Client: The target is holo-[acyl-carrier-protein] synthase: MSIFGIGVDMVNVDRVKKIHEKYGDRFVSKILNYSEIELYKEANDQHRFLANRFAGKEAASKALGTGISKGVTWKDFGIVAKPSGQPELLLSDNMKKLFDREGIASSHVSLTDEKPWSMAFVILERNQ

The starting binder is a 68-residue minibinder: SAVREFLRALGYEPFGSYEALAAAGREYVRRTTNEGAKRQVEELIREAETYPEMRVYLIIVLEEAARQ

Backbone model:
């Protein structure tokens, strides 16, 4: 088993807040996929939620080696919670196919924040 | 849609690279006679290079311009 890639990203929550206050659902709909919308609606701090998810998606794309480009979008990655509360990376069908092709067997996600920063760290592992 | 076609005519592909988005923004800046909008888009192009969330902002601004 080996590391396929590592990604980290840091997001200013105040910057996300300003965009969200101005554009609301238009901003949200560019970033969040269907699996995340209900979590967003129930979140106590939606600006922090959005910032954490944005950081996680950027970190995942960096770990993959593409960034958000060339057919990889923010919606191709979802950040949800396991029953334990630990964050988990969910993949679109497009990403599942890509992960299979690249031999990426597992992912690990860590989220943290301290005002005004939100940070995410993603590790992707090969089974080979 | 008309908005998607306008962005494509400016050279932007939704969910494409920063480079494609910035190119669309610079084309808008070249064509517009609105100095306030020009300055806003120029600033967003610079910010979006460093801050990925500002790419979303720039996309929305260009979509609004396309609807007018």
């Amino acid at each position: 088993m080996s590391i396929f890639g590592i990604g980290v990203d840091m997001v200013n929550v105040d910057r996300v807040k300003k965009i969200h206050e101005k554009y609301g659902d238009r901003f949200v709909s560019k970033i969040l996929n269907y699996s995340e919308i209900e979590l967003y609606k129930e979140a106590n701090d939606q600006h922090r939620f959005l910032a954490n998810r944005f950081a996680g998606k950027e970190a995942a794309s960096k770990a993959l080696g593409t960034g958000i480009s060339k057919g990889v979008t923010w919606k191709d990655f979802g950040i949800v919670a396991k029953p334990s509360g630990q964050p988990e990376l969910l993949l679109s069908d497009n990403m599942k196919k890509l992960f299979d092709r690249e031999g990426i067997a597992s992912s690990h996600v860590s989220l943290t924040d301290e005002k005004p920063w939100s940070m995410a760290f993603v590790i992707l592992e090969r089974n080979q | 849609s008309a908005v998607r076609e306008f962005l494509r005519a400016l050279g932007y592909e939704p969910f494409g690279s920063y480079e494609a988005l910035a190119a669309a923004g610079r084309e808008y800046v070249r064509r517009t006679t609105n100095e306030g909008a020009k300055r806003q888009v120029e600033e967003l192009i610079r910010e979006a290079e460093t801050y990925p969330e500002m790419r979303v902002y720039l996309i929305i601004v260009l979509e609004e311009a396309a609807r007018q």

Where does it sit?

Consultant: Its fourth helix lies against a hydrophobic patch formed by target Ile19, Tyr23, Phe27, Phe54 and Trp74, bordered by positively charged Arg15, Lys22, Arg26 and Lys30. Every structure and outcome here comes from computational prediction, with nothing measured. Each step mutates the parent, meaning the best design so far.

Client: I need a binder at least as good as the parent. Does Glu47→Asp with Glu63→Asp clear that bar?

Consultant: No, it is predicted to fall short. Binder Glu47, in helix 3, has no steady contact, but Glu63, in helix 4, forms salt bridges with target Arg26 and Lys30. Aspartate keeps the charge with less reach, which may matter, though the variant cannot be placed reliably.

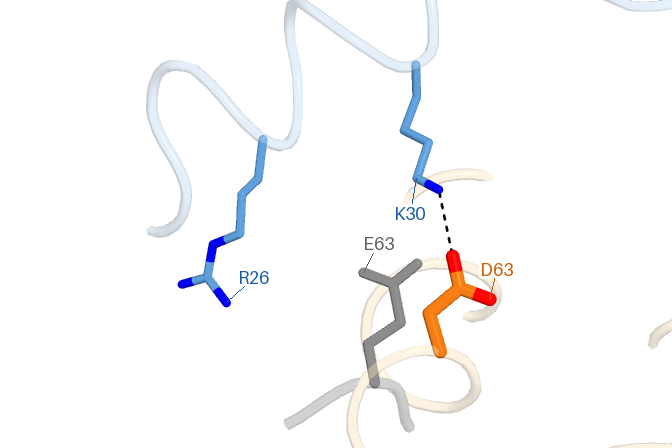
Glu63→Asp beside target Arg26 and Lys30, with the old side chain gray, the new one orange and the target's residues blue. Only one of the repeated predictions is pictured each time, with dashes for its possible hydrogen bonds; the text counts only contacts that most of the models share.

Client: What is the effect of Gly16→Pro with Tyr57→Gln on binding?

Consultant: Negative, as modelled. The binder's loop residue Gly16 grazes target Ile68 and Ser69, while Tyr57, in helix 4, rests on target Ile19 and Tyr23. The new arrangement is uncertain, but proline could constrain the loop, and polar glutamine may suit that greasy surface poorly.

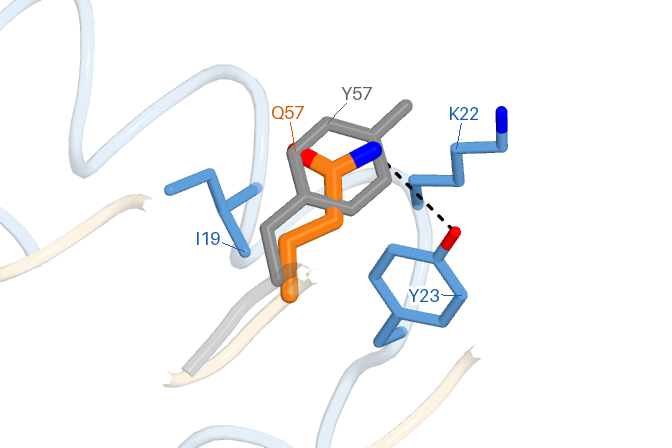
Tyr57→Gln with target Ile19, Lys22 and Tyr23.

Client: How does a variant with Ala23→Glu, Glu47→Asp and Tyr57→Met compare in affinity?

Consultant: Its predicted affinity is below the parent's. Of these binder positions, only 57 has steady contacts. Methionine keeps it hydrophobic while giving up the ring, but without a dependable pose the cause stays open.

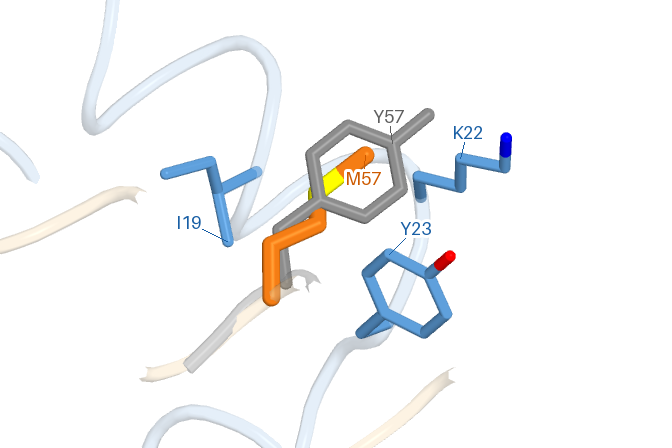
Tyr57→Met with target Ile19, Lys22 and Tyr23.

Client: If Gln40→Phe and Glu53→Ser were the only differences, would binding stay the same?

Consultant: No, it is expected to drop sharply. Binder Gln40 only brushes target Lys22, whereas Glu53 lies against target Arg15, Ile19 and Phe54 and pairs its charge with that arginine. Serine is short and neutral, a plausible cause, although the pose is unresolved and phenylalanine may contribute.

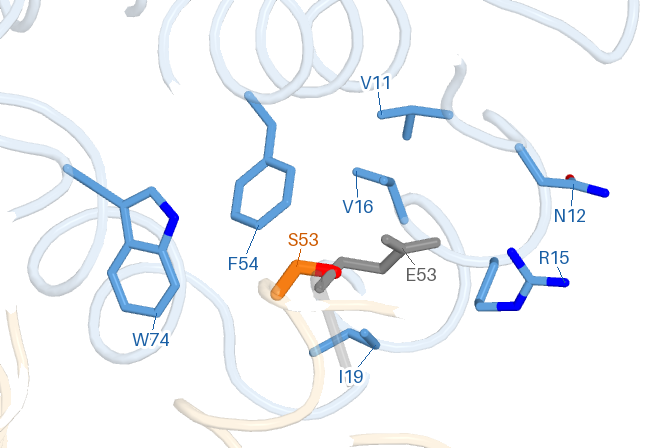
Glu53→Ser, laid onto the parent's pose, near target Arg15, Ile19 and Phe54.

Client: Where does Glu42→Arg with Pro52→Ser stand relative to the parent?

Consultant: Ahead in predicted binding, so it becomes the parent. Binder position 42 has no steady contact before or after. Ser52, at the start of helix 4, keeps proline's contacts with target Phe54 and Glu58 and adds a hydrogen bond to target Asp9. That bond may explain the gain, even as binder Glu53 loses touch with target Ile19, but neither mutation is tested alone.

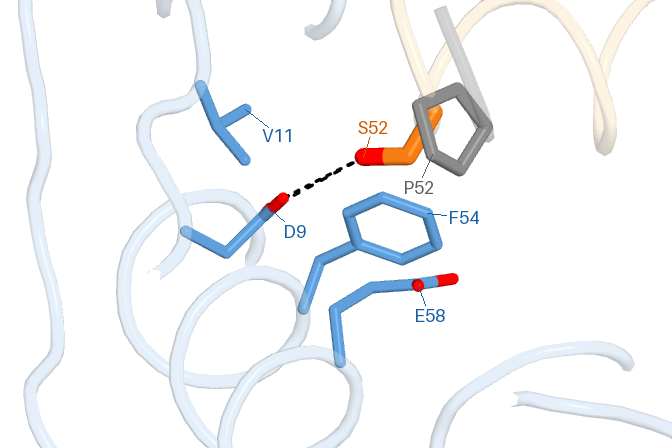
Pro52→Ser with target Asp9, Val11, Phe54 and Glu58.

Client: Does Glu47→Asp with Arg55→Leu at least match this parent?

Consultant: No, its modelled binding is weaker. Binder position 47 still makes no steady contact. Leu55 settles against target Trp74, where arginine had no regular partner, and binder Tyr57 gains a hydrogen bond to target Lys22. These added contacts leave the decline unexplained.

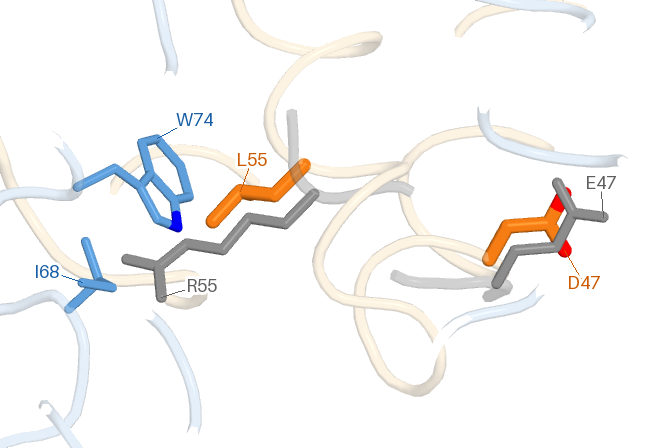
Arg55→Leu and Glu47→Asp, with target Ile68 and Trp74.

Client: What is the effect of Ala23→Glu, Glu47→Asp and Ile59→Leu together?

Consultant: Negative, by prediction. Binder positions 23 and 47 stay out of steady contact. Ile59, in helix 4, leans on target Trp74, but leucine meets target Lys30 instead. Moving the side chain's branch may cost a useful fit against the tryptophan.

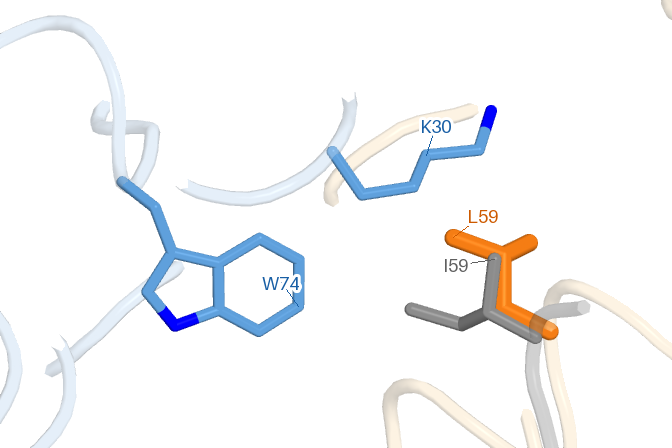
Ile59→Leu with target Lys30 and Trp74.

Client: How does the variant with Phe15→Tyr, Glu53→Phe and Tyr57→Phe compare?

Consultant: It trails the parent in computed affinity. The binder's loop residue Phe15 contacts target Ile68, Thr73 and Trp74, and here gains a hydroxyl, while position 57 loses one. Phe53 can make neither glutamate's salt bridge to target Arg15 nor its hydrogen bond to the backbone of target Asn12. That is my main suspect, but no trustworthy pose emerges.

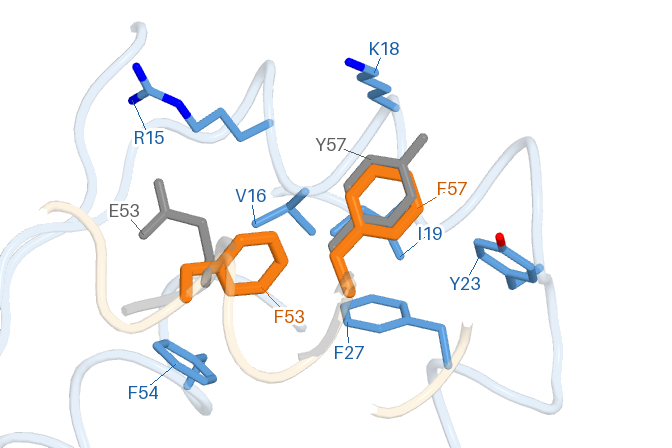
Glu53→Phe and Tyr57→Phe near target Arg15, Ile19, Tyr23 and Phe54.

Client: With only Arg39→Lys and Glu63→Asp, would binding remain the same?

Consultant: No, it is predicted to decrease. Binder position 39 has no steady contact either way, Asp63 retains the salt bridge to target Lys30, and binder Glu64 gains contact with target Arg26. The contacts offer no clear reason for the loss.

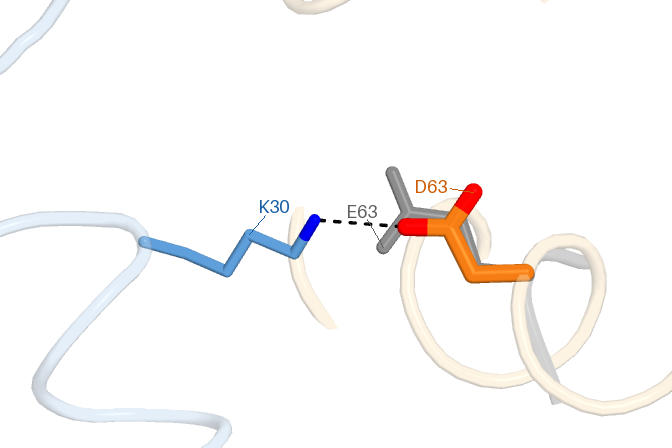
Glu63→Asp with target Lys30.

Client: Where does Ala23→Gly with Ser52→Pro stand?

Consultant: Behind the parent in modelled binding. Proline still touches target Phe54 and Glu58 but loses the hydrogen bond to target Asp9, which supports a role for serine's hydroxyl. However, binder Gly23, though it has no steady contact, could also loosen helix 2.

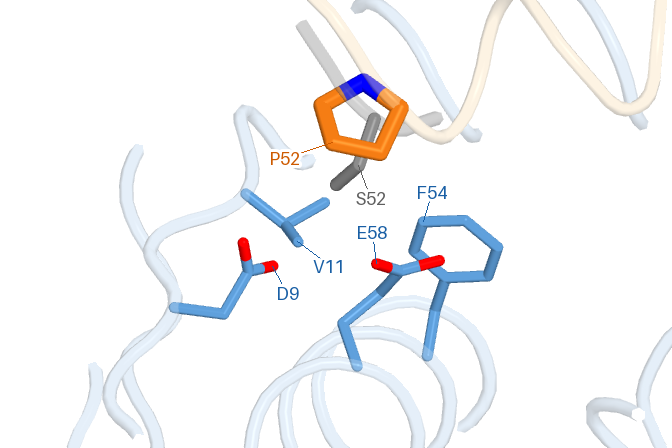
Ser52→Pro with target Asp9, Val11, Phe54 and Glu58.

Client: Is Ser52→Leu with Ile60→Val at least as good as the parent?

Consultant: No, the prediction puts it lower. Leucine replaces the hydroxyl with greasy bulk near target Asp9 and Glu58, and valine shortens a helix 4 side chain that rests on target Tyr23 and Phe27. Either could hurt, and the variant's placement is unclear.

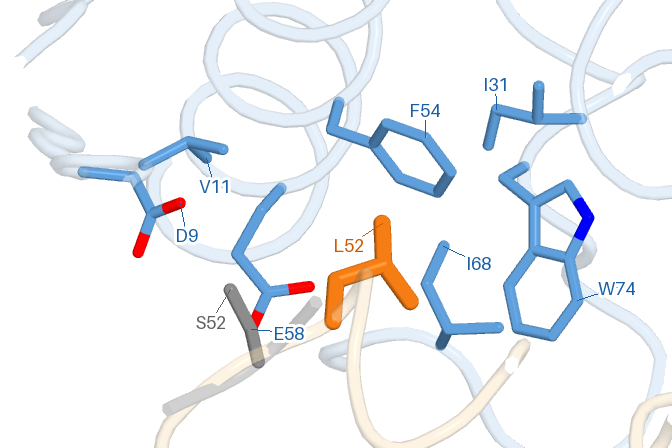
Ser52→Leu near target Asp9, Phe54 and Glu58.

Client: What do Tyr57→Leu, Ile60→Phe and Arg67→Lys do to binding?

Consultant: The predicted effect is strongly negative. Binder positions 57 and 60 cover target Ile19, Tyr23 and Phe27, and Lys67 preserves a positive charge where arginine sits close to target Arg26. No reliable pose results. Both packing positions remain hydrophobic, so shape may be the problem.

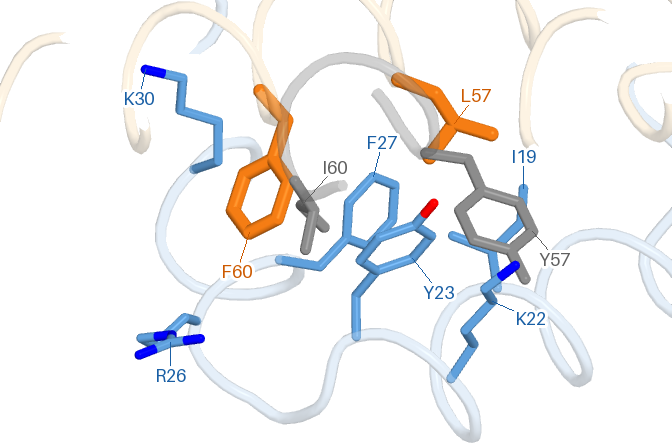
Ile60→Phe and Tyr57→Leu near target Ile19, Tyr23, Arg26 and Phe27.

Client: How does the variant with Pro14→Ser, Glu47→Asp and Tyr57→Met compare?

Consultant: It far outperforms the parent in predicted affinity and replaces it. The binder shifts. Its loop residue 14, previously without steady contact, now skims target Ser69. Asp47 gains a salt bridge to target Lys22 and a backbone hydrogen bond to target Arg15, while Met57 keeps tyrosine's contacts with target Ile19 and Tyr23. Binder Gly11 forms backbone-to-backbone hydrogen bonds with target Lys70 and Gly71, and binder Tyr12 with that same lysine. In exchange, binder Phe15, Tyr51 and Glu53 lose contact with target Thr73, Arg15 and Phe54, respectively.

Removing proline may free the loop to allow this pairing, but no variant isolates that. Asp47 and Met57 also appear in weaker designs, so their value seems to depend on context.

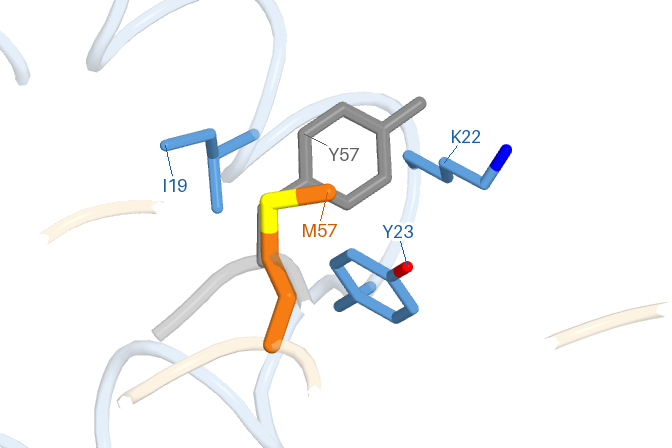
Tyr57→Met with target Ile19, Lys22 and Tyr23.

Client: Would binding hold steady with Gly11→Arg, Ile59→Leu and Glu63→Asp?

Consultant: No, it is expected to fall steeply. Binder Gly11, in helix 1, pairs with the target's loop, Ile59 touches target Lys30 and Trp74, and Glu63 bridges to that lysine. The new geometry is unresolved, but arginine may crowd the loop or lack glycine's backbone freedom.

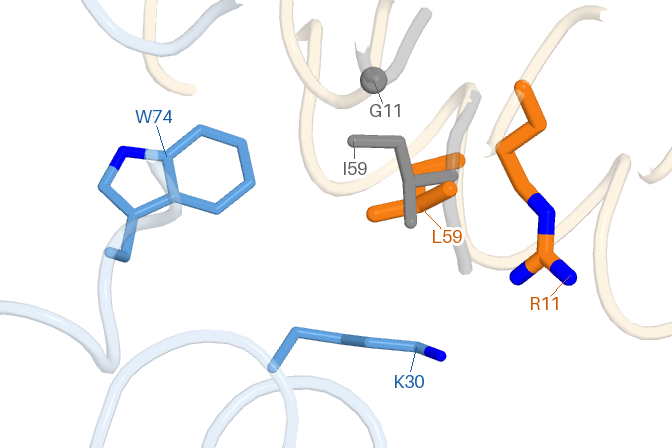
Ile59→Leu and Gly11→Arg, with target Lys30 and Trp74.

Client: Where do Ala2→Asp, Gly11→Arg and Glu63→Asp leave the design?

Consultant: Far behind the parent in computed binding, again with no credible placement. Binder Ala2 has no steady contact, so suspicion falls on the two mutations shared with the previous step. Their effects cannot be separated.

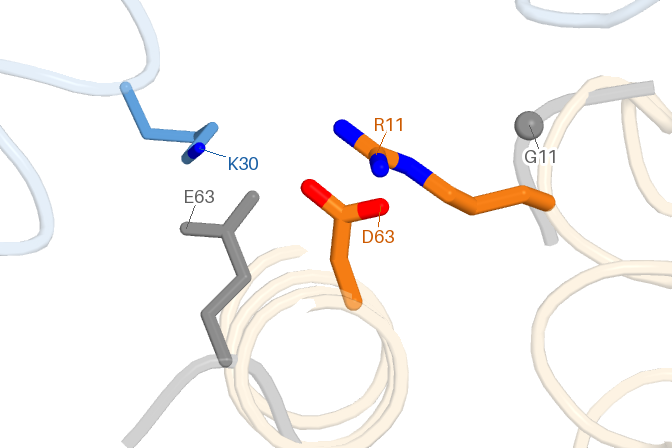
Gly11→Arg and Glu63→Asp, laid onto the parent's pose, with target Lys30.

Client: Does the variant with Glu13→Leu, Glu53→His and Ile59→Tyr meet the parent's standard?

Consultant: No, it is predicted to miss by a wide margin. The binder's loop residue Glu13 lightly touches target Ser69 and Lys70. Histidine removes the negative charge facing target Arg15, and tyrosine puts a large ring where isoleucine meets target Lys30 and Trp74. Both are plausible costs, though the pose is uncertain.

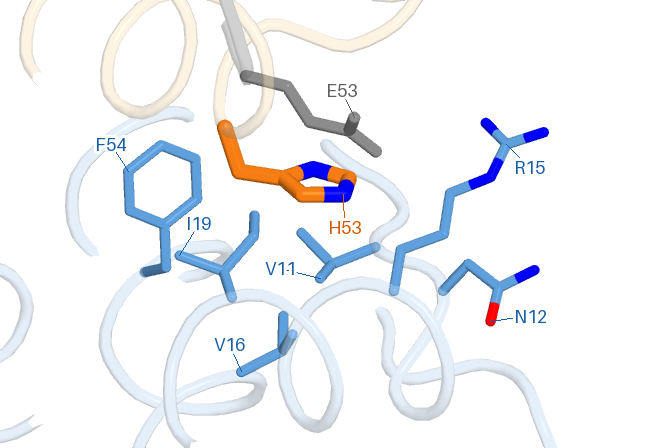
Glu53→His near target Arg15, Ile19 and Phe54.

Client: What is the effect of Val56→Ser, Met57→Leu and Glu63→Tyr?

Consultant: Strongly negative, as modelled. Binder Val56 nestles against target Phe27, Lys30 and Trp74, where serine offers less hydrophobic surface. Leucine is less flexible than methionine against target Ile19 and Tyr23, and tyrosine cannot form the salt bridge to target Lys30. With no settled pose, I cannot apportion the loss.

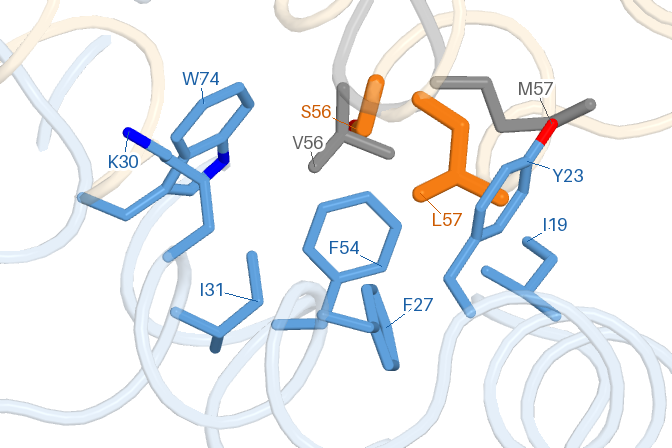
Val56→Ser and Met57→Leu, laid onto the parent's pose, near target Ile19, Tyr23, Phe27 and Trp74.

Client: Which design is best overall?

Consultant: The one carrying Pro14→Ser, Glu42→Arg, Glu47→Asp, Pro52→Ser and Tyr57→Met. It is predicted to bind far better than the start, with a confidently modelled interface.

Its sequence is: SAVREFLRALGYESFGSYEALAAAGREYVRRTTNEGAKRQVRELIRDAETYSEMRVMLIIVLEEAARQ

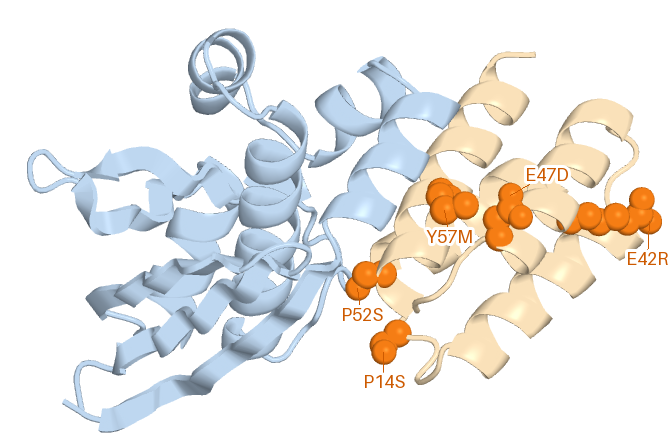
The whole final complex, with the target pale blue, the binder pale orange and side chains that differ from the start as orange spheres.

Client: What does this target want from a binder?

Consultant: The predictions favor a hydrophobic face on helix 4, with binder Val56, Met57, Ile59, Ile60 and Val61 covering target Ile19, Tyr23, Phe27 and Trp74. Around it they favor acidic side chains: binder Glu43 and Asp47 for target Lys22, Glu49 and Glu53 for target Arg15, Glu63 for target Lys30, and Glu64 for target Arg26. They also favor a small hydroxyl at binder position 52, which in this design bonds to target Glu58, and backbone pairing of binder Gly11 and Tyr12 with target Lys70 and Gly71.

They argue against bulk at binder position 11, losing the charge at 53, shortening or neutralizing Glu63, and reshaping Val56, Ile59 or Ile60. Since every step combines mutations, each of these single-position preferences remains an inference.